The target was protein YrbB from Gammaproteobacteria.

Target sequence: MSDLFSIQFDKDAQLFRVSGELTLESASAVMAETETLFDTKSELDIDLAGVSRADSASLALLITWMRQAKQSEKTISFRNLPNQMRAIAGASGLDEFLPIQ

Starting nanobody (VHH) binder, numbered sequentially along the chain: QVQLQESGGGLVQPGGSLRLSCAASGFTFSKEYMYWVRQAPEKGLEWVSTISGRSGNTYYKESVKGRFTVSRDNAKNTLYLQMNSLKPEDAAQYYCATLIFRDGALAGAYRGQGTQVTVSS

In silico complex, binder last:
Amino acid sequence: MSDLFSIQFDKDAQLFRVSGELTLESASAVMAETETLFDTKSELDIDLAGVSRADSASLALLITWMRQAKQSEKTISFRNLPNQMRAIAGASGLDEFLPIQ
Amino acid sequence: QVQLQESGGGLVQPGGSLRLSCAASGFTFSKEYMYWVRQAPEKGLEWVSTISGRSGNTYYKESVKGRFTVSRDNAKNTLYLQMNSLKPEDAAQYYCATLIFRDGALAGAYRGQGTQVTVSS
């Protein structure tokens, strides 16, 4: 596990809470941790309120999660995108395709 | 070439219903997740609903849950959105959309030209 981020399932809220950094530096570790974390849920609701730093790798990570959800016939949505992540998505022309609650 | 064409929009009173359709071509429709998104005047695009390919699993923005139903007919390559109990805040241009992945990467992101839904008394 990396010191740069945390991802935990909140049973009461039924959300995966993400905190810390979603950056080029942390992306490999985030992908490794989430590889199995999502396995037991068919509806993935990802809360990003705790993300403190983001760069273009954070957008690539969201797209990767969408691809993985598709491969397993799961649904996915995102909440509380930090302004930095929204700006990155907008600059890439992909903000309109993200399922944002 | 991916093509998406929405239809079925119109003018309804509050509490009314409409059914939108999206005709799809140029990709294997039954394998792809489909999305409904909408845009009200001078607002950004807002995700409305998702439906998975084979299983038909659905997910909705909270504000439309219980009123809207997404469905698909994979034999006709058509996506549907049944909108019941329409409210003035549902008035928007509605689009269907898809993301296509190839070899583990995003190959393209597509949406149609949209269909207008107007809700007024």

All structures and changes in binding described here were predicted computationally, and none was observed experimentally.

## Variant 1

S52V and L99V, made together in the starting design, were predicted to be strongly deleterious. In the starting binder, Ser52 of CDR2 hydrogen-bonded to target Glu73, and Leu99 of CDR3 lay against target Met66 and Phe97. The variant could not be placed reliably on the target, so its contacts were unknown. Valine lacks the hydroxyl of serine and is shorter than leucine, so the pair may have removed a polar contact and loosened a hydrophobic one. The starting design remained the running best.

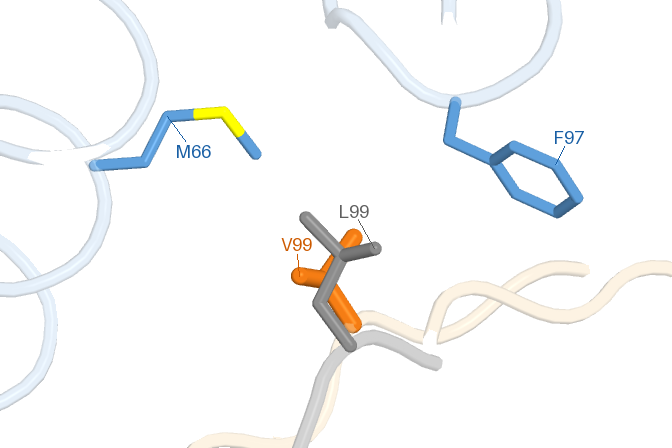
L99V beside target Met66 and Phe97, with the old side chain in gray, the new one in orange and target residues in blue. Dashes in these pictures mark polar contacts in a single prediction; the text follows the consensus of the predictions, so the two can differ.

## Variant 2

With S52T and G53S, predicted binding was greatly improved over the starting design. Both CDR2 positions faced Glu73, in a loop of the target. Binder Thr52 kept the hydrogen bond that serine had made and also packed against the glutamate. Binder Gly53 had only grazed Glu73, whereas Ser53 hydrogen-bonded to it through both backbone and side chain.

Small hydroxyl side chains can donate hydrogen bonds to a carboxylate without crowding it, which probably suited this site, although the two contributions were not separated. Both mutations were carried forward in the new running best.

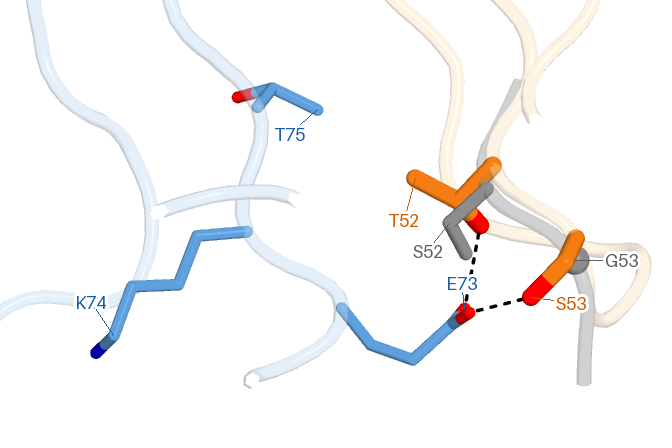
S52T and G53S with target Glu73, Lys74 and Thr75.

## Variant 3

Y33G combined with Y110F sharply reduced predicted binding. In the running best, Tyr33 of CDR1 hydrogen-bonded to the backbone of target Ala69 and Lys74 and rested against target Lys70, Glu73 and Lys74. Binder Tyr110, in CDR3, made only marginal contact with target Phe97. No dependable complex was obtained for the variant. Removal of the whole Tyr33 side chain seemed a likelier cause than loss of a peripheral hydroxyl at position 110. Neither mutation was kept.

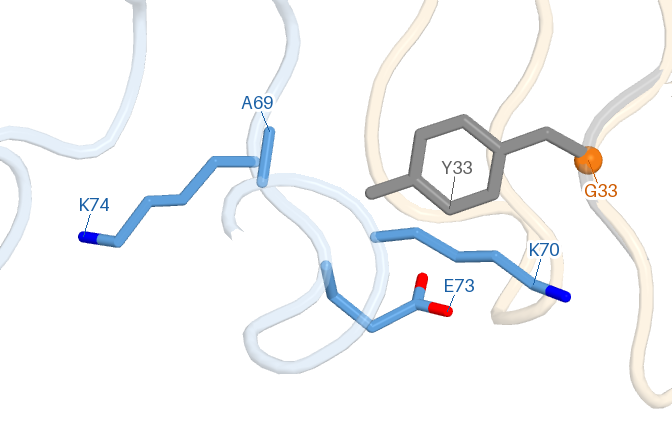
Y33G, with the variant superimposed on the earlier design's pose, near target Ala69, Lys70, Glu73 and Lys74.

## Variant 4

The pair Y33H and R54K was predicted to be highly deleterious. Binder His33 still touched target Lys70, but it lost the tyrosine's hydrogen bonds to the target backbone and its packing against Glu73 and Lys74. In CDR2, Lys54 retained the backbone hydrogen bond to target Glu73 without the packing that arginine had supplied. Binder Tyr59 also gained contact with target Glu43 while losing contact with Ile76 and a hydrogen bond to Ser77.

Histidine is aromatic and polar, but it was probably too short to reach the backbone groups that tyrosine engaged. The running best was retained.

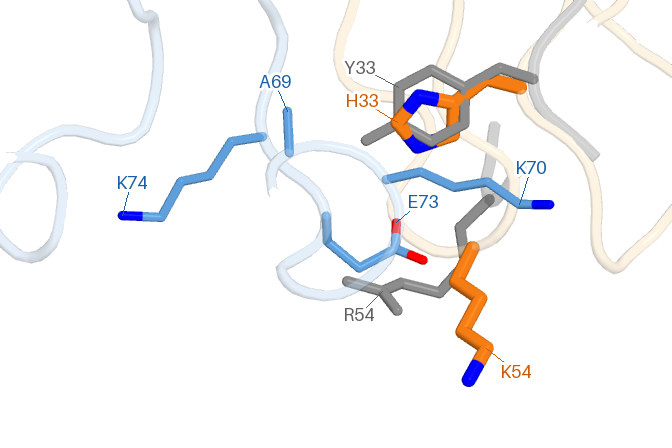
Y33H and R54K alongside target Ala69, Lys70, Glu73 and Lys74.

## Variant 5

Predicted binding was greatly reduced by E32Q together with S53R. Binder Glu32, in CDR1, had formed a salt bridge with target Lys70, and binder Ser53 had hydrogen-bonded to target Glu73. The variant's binding mode was too uncertain to interpret. Glutamine lacks the charge needed for the salt bridge, and arginine, although complementary in charge to Glu73, may have been too large for the space that serine occupied. Both mutations were discarded.

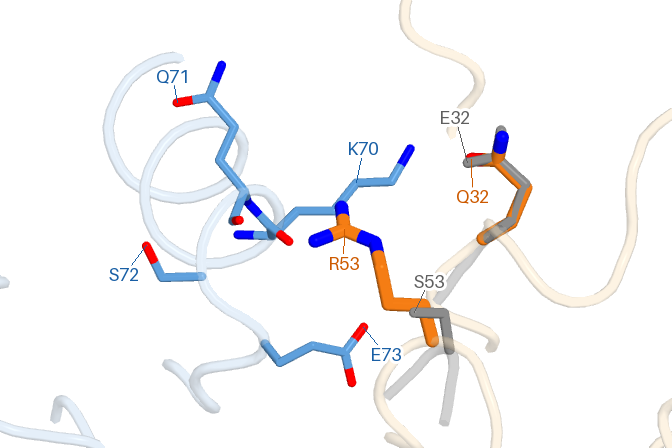
S53R and E32Q, overlaid on the earlier design's pose, with target Lys70, Gln71, Ser72 and Glu73.

## Variant 6

F101W and A109F, both in CDR3, were predicted to be beneficial. Binder Phe101 had lain against Ile63, Arg67 and Lys70 on a target helix, and Trp101 kept these contacts while extending to Met66. Binder Phe109 touched target Glu96 as well as Phe97, which alanine had already reached.

Elsewhere, the backbone of binder Lys31 gained a hydrogen bond to target Lys70, and binder Leu106 came against target Phe97. Binder Ala97 lost its contact with Phe97, and binder Tyr59 lost its packing with target Ile76 and its hydrogen bond to Ser77. The larger rings plausibly covered more nonpolar surface, including the aliphatic parts of charged side chains, but this variant did not show which mattered more. It became the running best with both mutations.

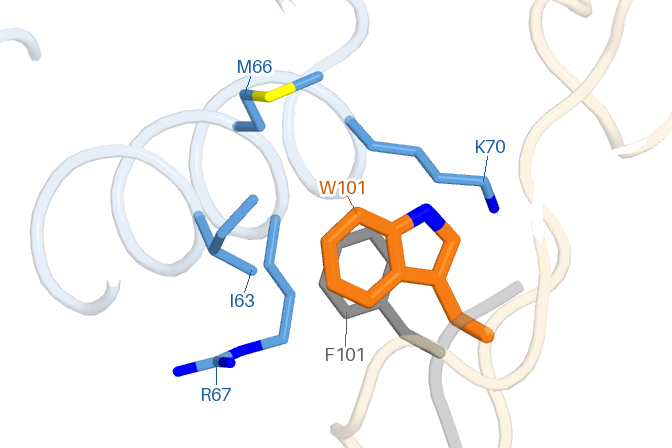
F101W with target Ile63, Met66, Arg67 and Lys70.

## Variant 7

R54K and A105E left predicted binding essentially unchanged. Binder Lys54 preserved the backbone hydrogen bond and packing with target Glu73, but not the salt bridge that Arg54 made in the running best. Position 105, in CDR3, had no persistent target contact as either alanine or glutamate. The salt bridge therefore appeared dispensable, and the tolerance of R54K here pointed to Y33H as the main liability in variant 4. The running best was not replaced.

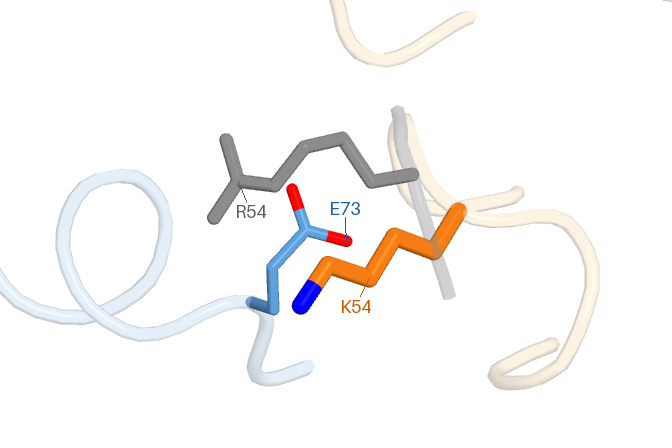
R54K next to target Glu73.

## Variant 8

The combination of K31D and F109A was predicted to be neutral. Binder residue 31, in CDR1, hydrogen-bonded to target Lys70 through its backbone, and this bond survived the charge reversal. Returning binder position 109 to alanine removed contact with target Glu96 but preserved that with Phe97.

Binder Ser55, Ala97 and Leu106 gained packing with target Glu73, Phe97 and Leu94, respectively. Meanwhile, Leu106 left Phe97, and binder Arg54 lost its packing and salt bridge with Glu73. The result suggested that Trp101 had mattered more than Phe109 in variant 6, although compensation by K31D could not be excluded. Neither mutation was adopted.

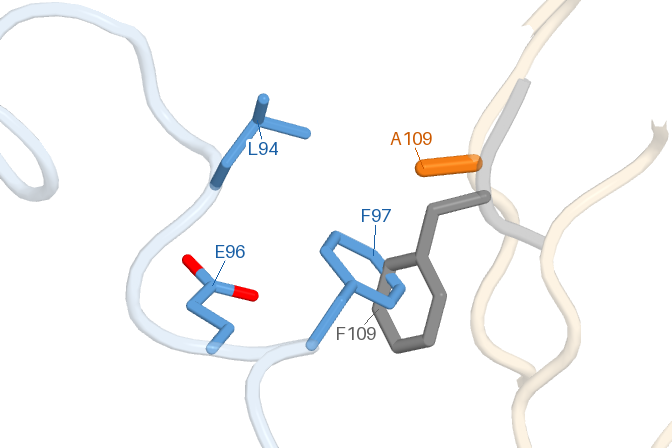
F109A with target Leu94, Glu96 and Phe97.

## Variant 9

When T58K and L106W were introduced, predicted binding was markedly reduced. Binder Thr58, in CDR2, had lightly brushed target Glu43 and Thr75, and Leu106, in CDR3, had rested on target Phe97. Neither replacement made a stable target contact. Hydrogen bonds from binder Lys31 to target Lys70 and from binder Asn57 to the backbone of target Glu73 were also lost, although binder Tyr59 regained one to target Ser77. The larger side chains may have disturbed the seating of the loops without adding interactions of their own. The running best stood.

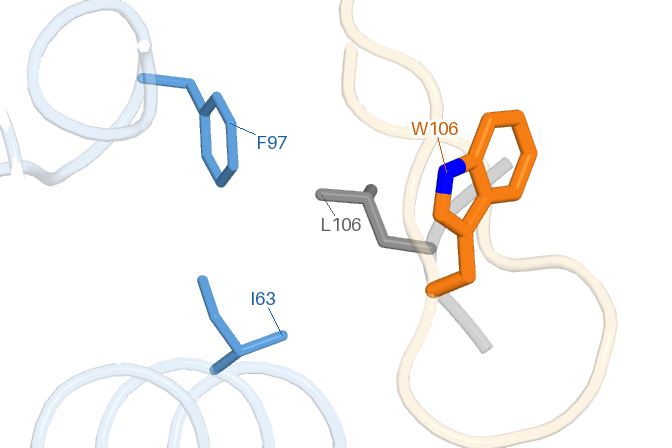
L106W with target Ile63 and Phe97.

## Variant 10

E32W with T58R was predicted to be severely deleterious. Binder Glu32 had paired with target Lys70, whereas binder Thr58 had been at the fringe of the interface. No reliable bound arrangement emerged for the variant. As in variant 5, an acidic partner of Lys70 had been removed, which was consistent with an important salt bridge, but a second mutation confounded each comparison. The pair was not carried forward.

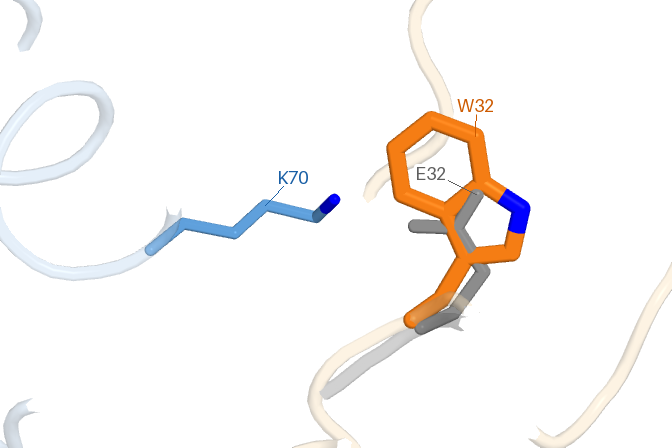
E32W near target Lys70, with the variant placed on the earlier design's pose.

## Variant 11

Together, Y33R, Y59R, W101Y and F109W greatly reduced predicted binding. Binder Arg33 preserved the hydrogen bonds to the backbone of target Ala69 and Lys74 but packed only against Lys70. In CDR2, Arg59 replaced a hydrogen bond to target Asp45 with a salt bridge, stayed against Thr75 and hydrogen-bonded to Ser77, while losing packing with Glu43 and Ser77.

Binder Tyr101 kept target Arg67 and Lys70 but no longer reached Ile63 or Met66, and binder Trp109 touched only target Phe97. Binder Lys31, Trp47 and Arg54 also lost interactions with target Lys70, Gln101 and Glu73, respectively. The new polar contacts apparently did not offset the widespread loss of packing, and the running best was kept.

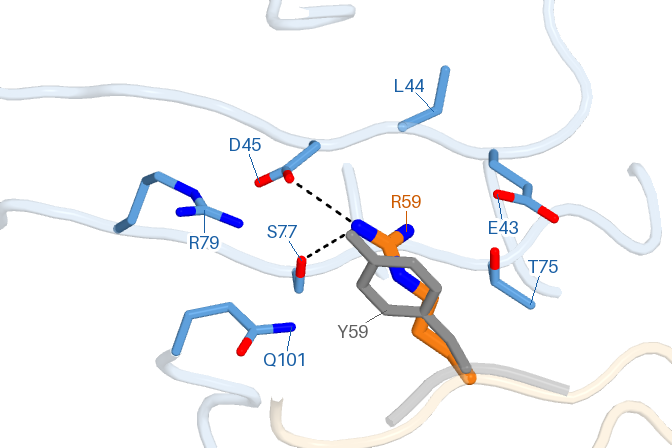
Y59R among target residues including Glu43, Asp45, Thr75 and Ser77.

## Variant 12

Predicted binding was improved by the set K31E, S55K, G104D and A105E. In CDR3, Gly104 had made only a backbone hydrogen bond to target Arg67. Asp104 kept that bond, packed against Arg67 and added a hydrogen bond to target Gln71. In CDR2, Lys55 retained the backbone hydrogen bond to target Glu73 and exchanged serine's side-chain hydrogen bond for packing. Binder Glu31 maintained the backbone bond to target Lys70, and binder position 105 still had no lasting contact.

Binder Phe109 gained contact with target Gly93 and Leu94 while losing Glu96, and binder Ala97 replaced Leu106 against target Phe97. Acidic residues near the target's Arg67 and Lys70, and a lysine near its Glu73, may have improved charge complementarity. Asp104 showed the clearest local gain, but its effect was not isolated. All four mutations entered the running best.

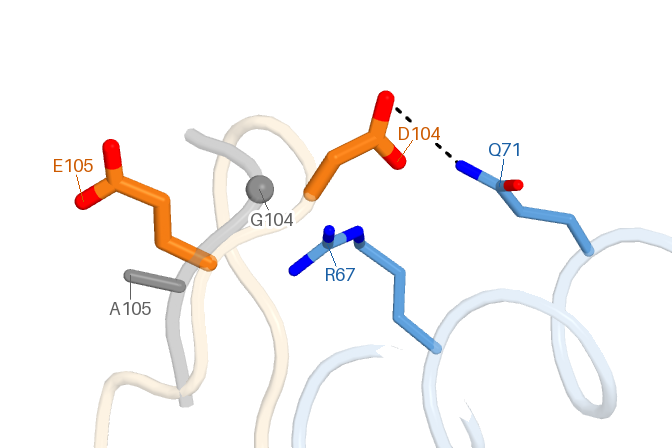
G104D and A105E with target Arg67 and Gln71.

## Variant 13

Y33L and W101D were predicted to be strongly deleterious in combination. Binder Tyr33 had bridged the end of a target helix and the following loop, while binder Trp101 had covered target Ile63, Met66, Arg67 and Lys70. The variant could not be positioned with confidence. Leucine cannot reproduce tyrosine's side-chain hydrogen bonds, and aspartate was probably a poor match for Ile63 and Met66 despite the basic residues nearby. Neither mutation was retained.

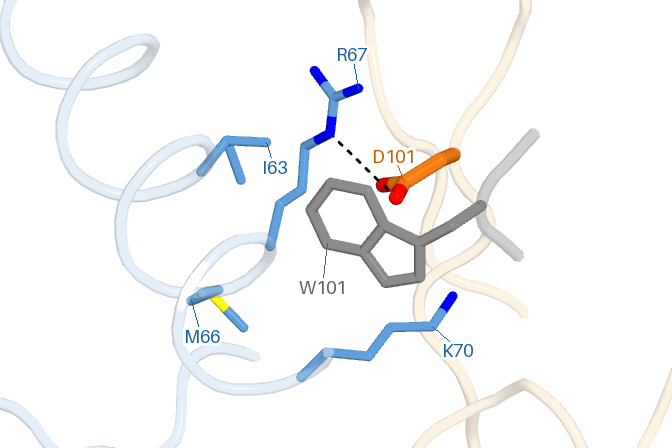
W101D with target Ile63, Met66, Arg67 and Lys70.

## Variant 14

With K55R and L99V, predicted binding was much reduced. Binder Arg55 made the same backbone hydrogen bond and packing with target Glu73 as lysine had. By contrast, binder Val99 lost leucine's contact with target Met66 and scarcely reached Phe97. Binder Lys61 also lost its hydrogen bond to the backbone of target Ile100, and binder Phe109 its contact with target Gly93. Taken with variant 1, which shared L99V, this suggested that valine was too short to fill the hydrophobic site. The running best did not change.

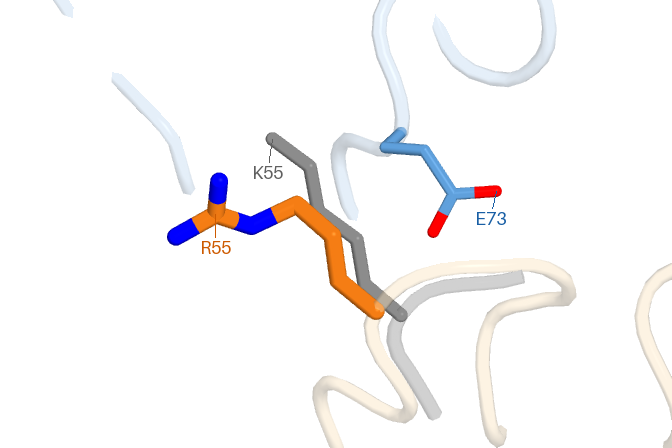
K55R beside target Glu73.

## Variant 15

The mutations Y33D, T52N, K55H and G56Y were jointly predicted to be highly deleterious. All four binder positions had bordered target Glu73: Tyr33, Thr52 and Lys55 packed against it, the latter two also hydrogen-bonded to it, and Gly56 touched it only faintly. No trustworthy structure was available for the new contacts. Asp33 may have brought a repelling charge near Glu73 while giving up the tyrosine ring, and Tyr56 may have crowded CDR2. None of these mutations was kept.

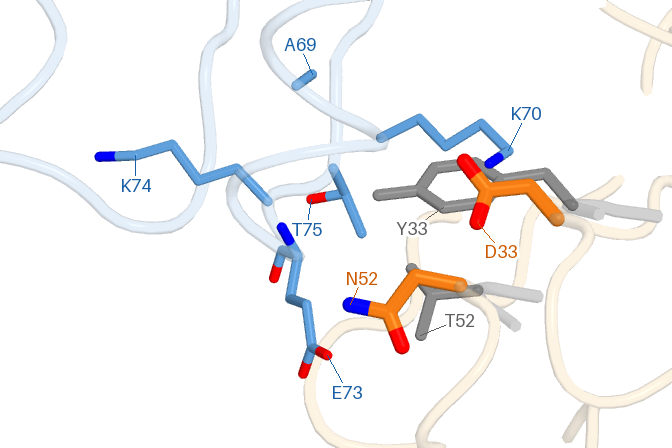
Y33D and T52N with target Ala69, Lys70, Glu73, Lys74 and Thr75.

## Variant 16

Y33D paired with D104Y reduced predicted binding severely. In the running best, Tyr33 engaged target Ala69, Lys70, Glu73 and Lys74, and Asp104 engaged target Arg67 and Gln71. The variant's placement on the target was unresolved. Loss of Tyr33 was a plausible cause, in line with the other variants that replaced it, although removing the acid beside Arg67 may also have contributed. The variant was not adopted.

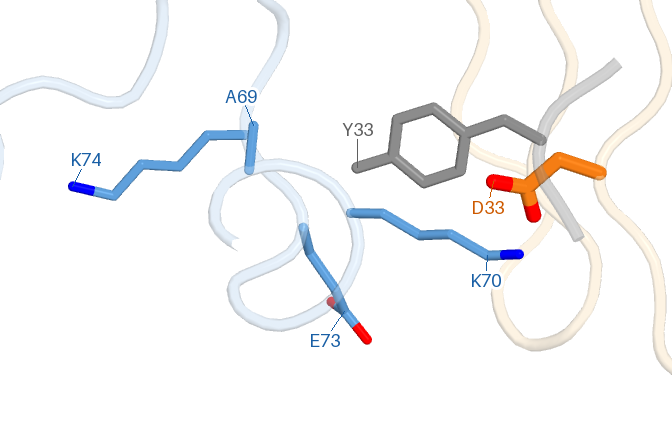
Y33D with target Ala69, Lys70, Glu73 and Lys74.

## Final design and target preferences

Variant 12 was the best design overall, with a confidently modelled interface and predicted binding greatly improved over the start. It carried K31E, S52T, G53S, S55K, F101W, G104D, A105E and A109F.

Final sequence: QVQLQESGGGLVQPGGSLRLSCAASGFTFSEEYMYWVRQAPEKGLEWVSTITSRKGNTYYKESVKGRFTVSRDNAKNTLYLQMNSLKPEDAAQYYCATLIWRDDELAGFYRGQGTQVTVSS

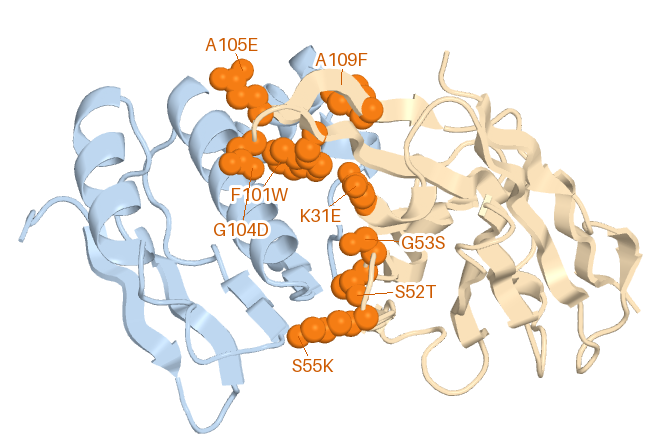
The whole final complex, with the target in pale blue, the binder in pale orange and side chains that differ from the start as orange spheres.

Because mutations were always made in groups, preferences at single positions were inferred. Around target Glu73, the predictions favored small hydroxyl side chains at binder positions 52 and 53, while positions 54 and 55, which bonded through their backbones, appeared more permissive. In CDR1, they favored Tyr33, for its combined packing and hydrogen bonding, and Glu32 opposite target Lys70.

On the target's nonpolar surface, the predictions favored binder Leu99 against Met66 and Phe97, and a large aromatic residue, binder Trp101, across Ile63, Met66, Arg67 and Lys70. Binder Asp104 suited the polar edge at target Arg67 and Gln71, and position 109 accepted alanine or phenylalanine. Unchanged framework residues completed the interface along the target's C-terminal segment. The predictions disfavored variants that replaced binder Glu32 or Tyr33, shortened Leu99, put tyrosine or aspartate at 101, or introduced long or bulky side chains at 53, 56, 58 or 106.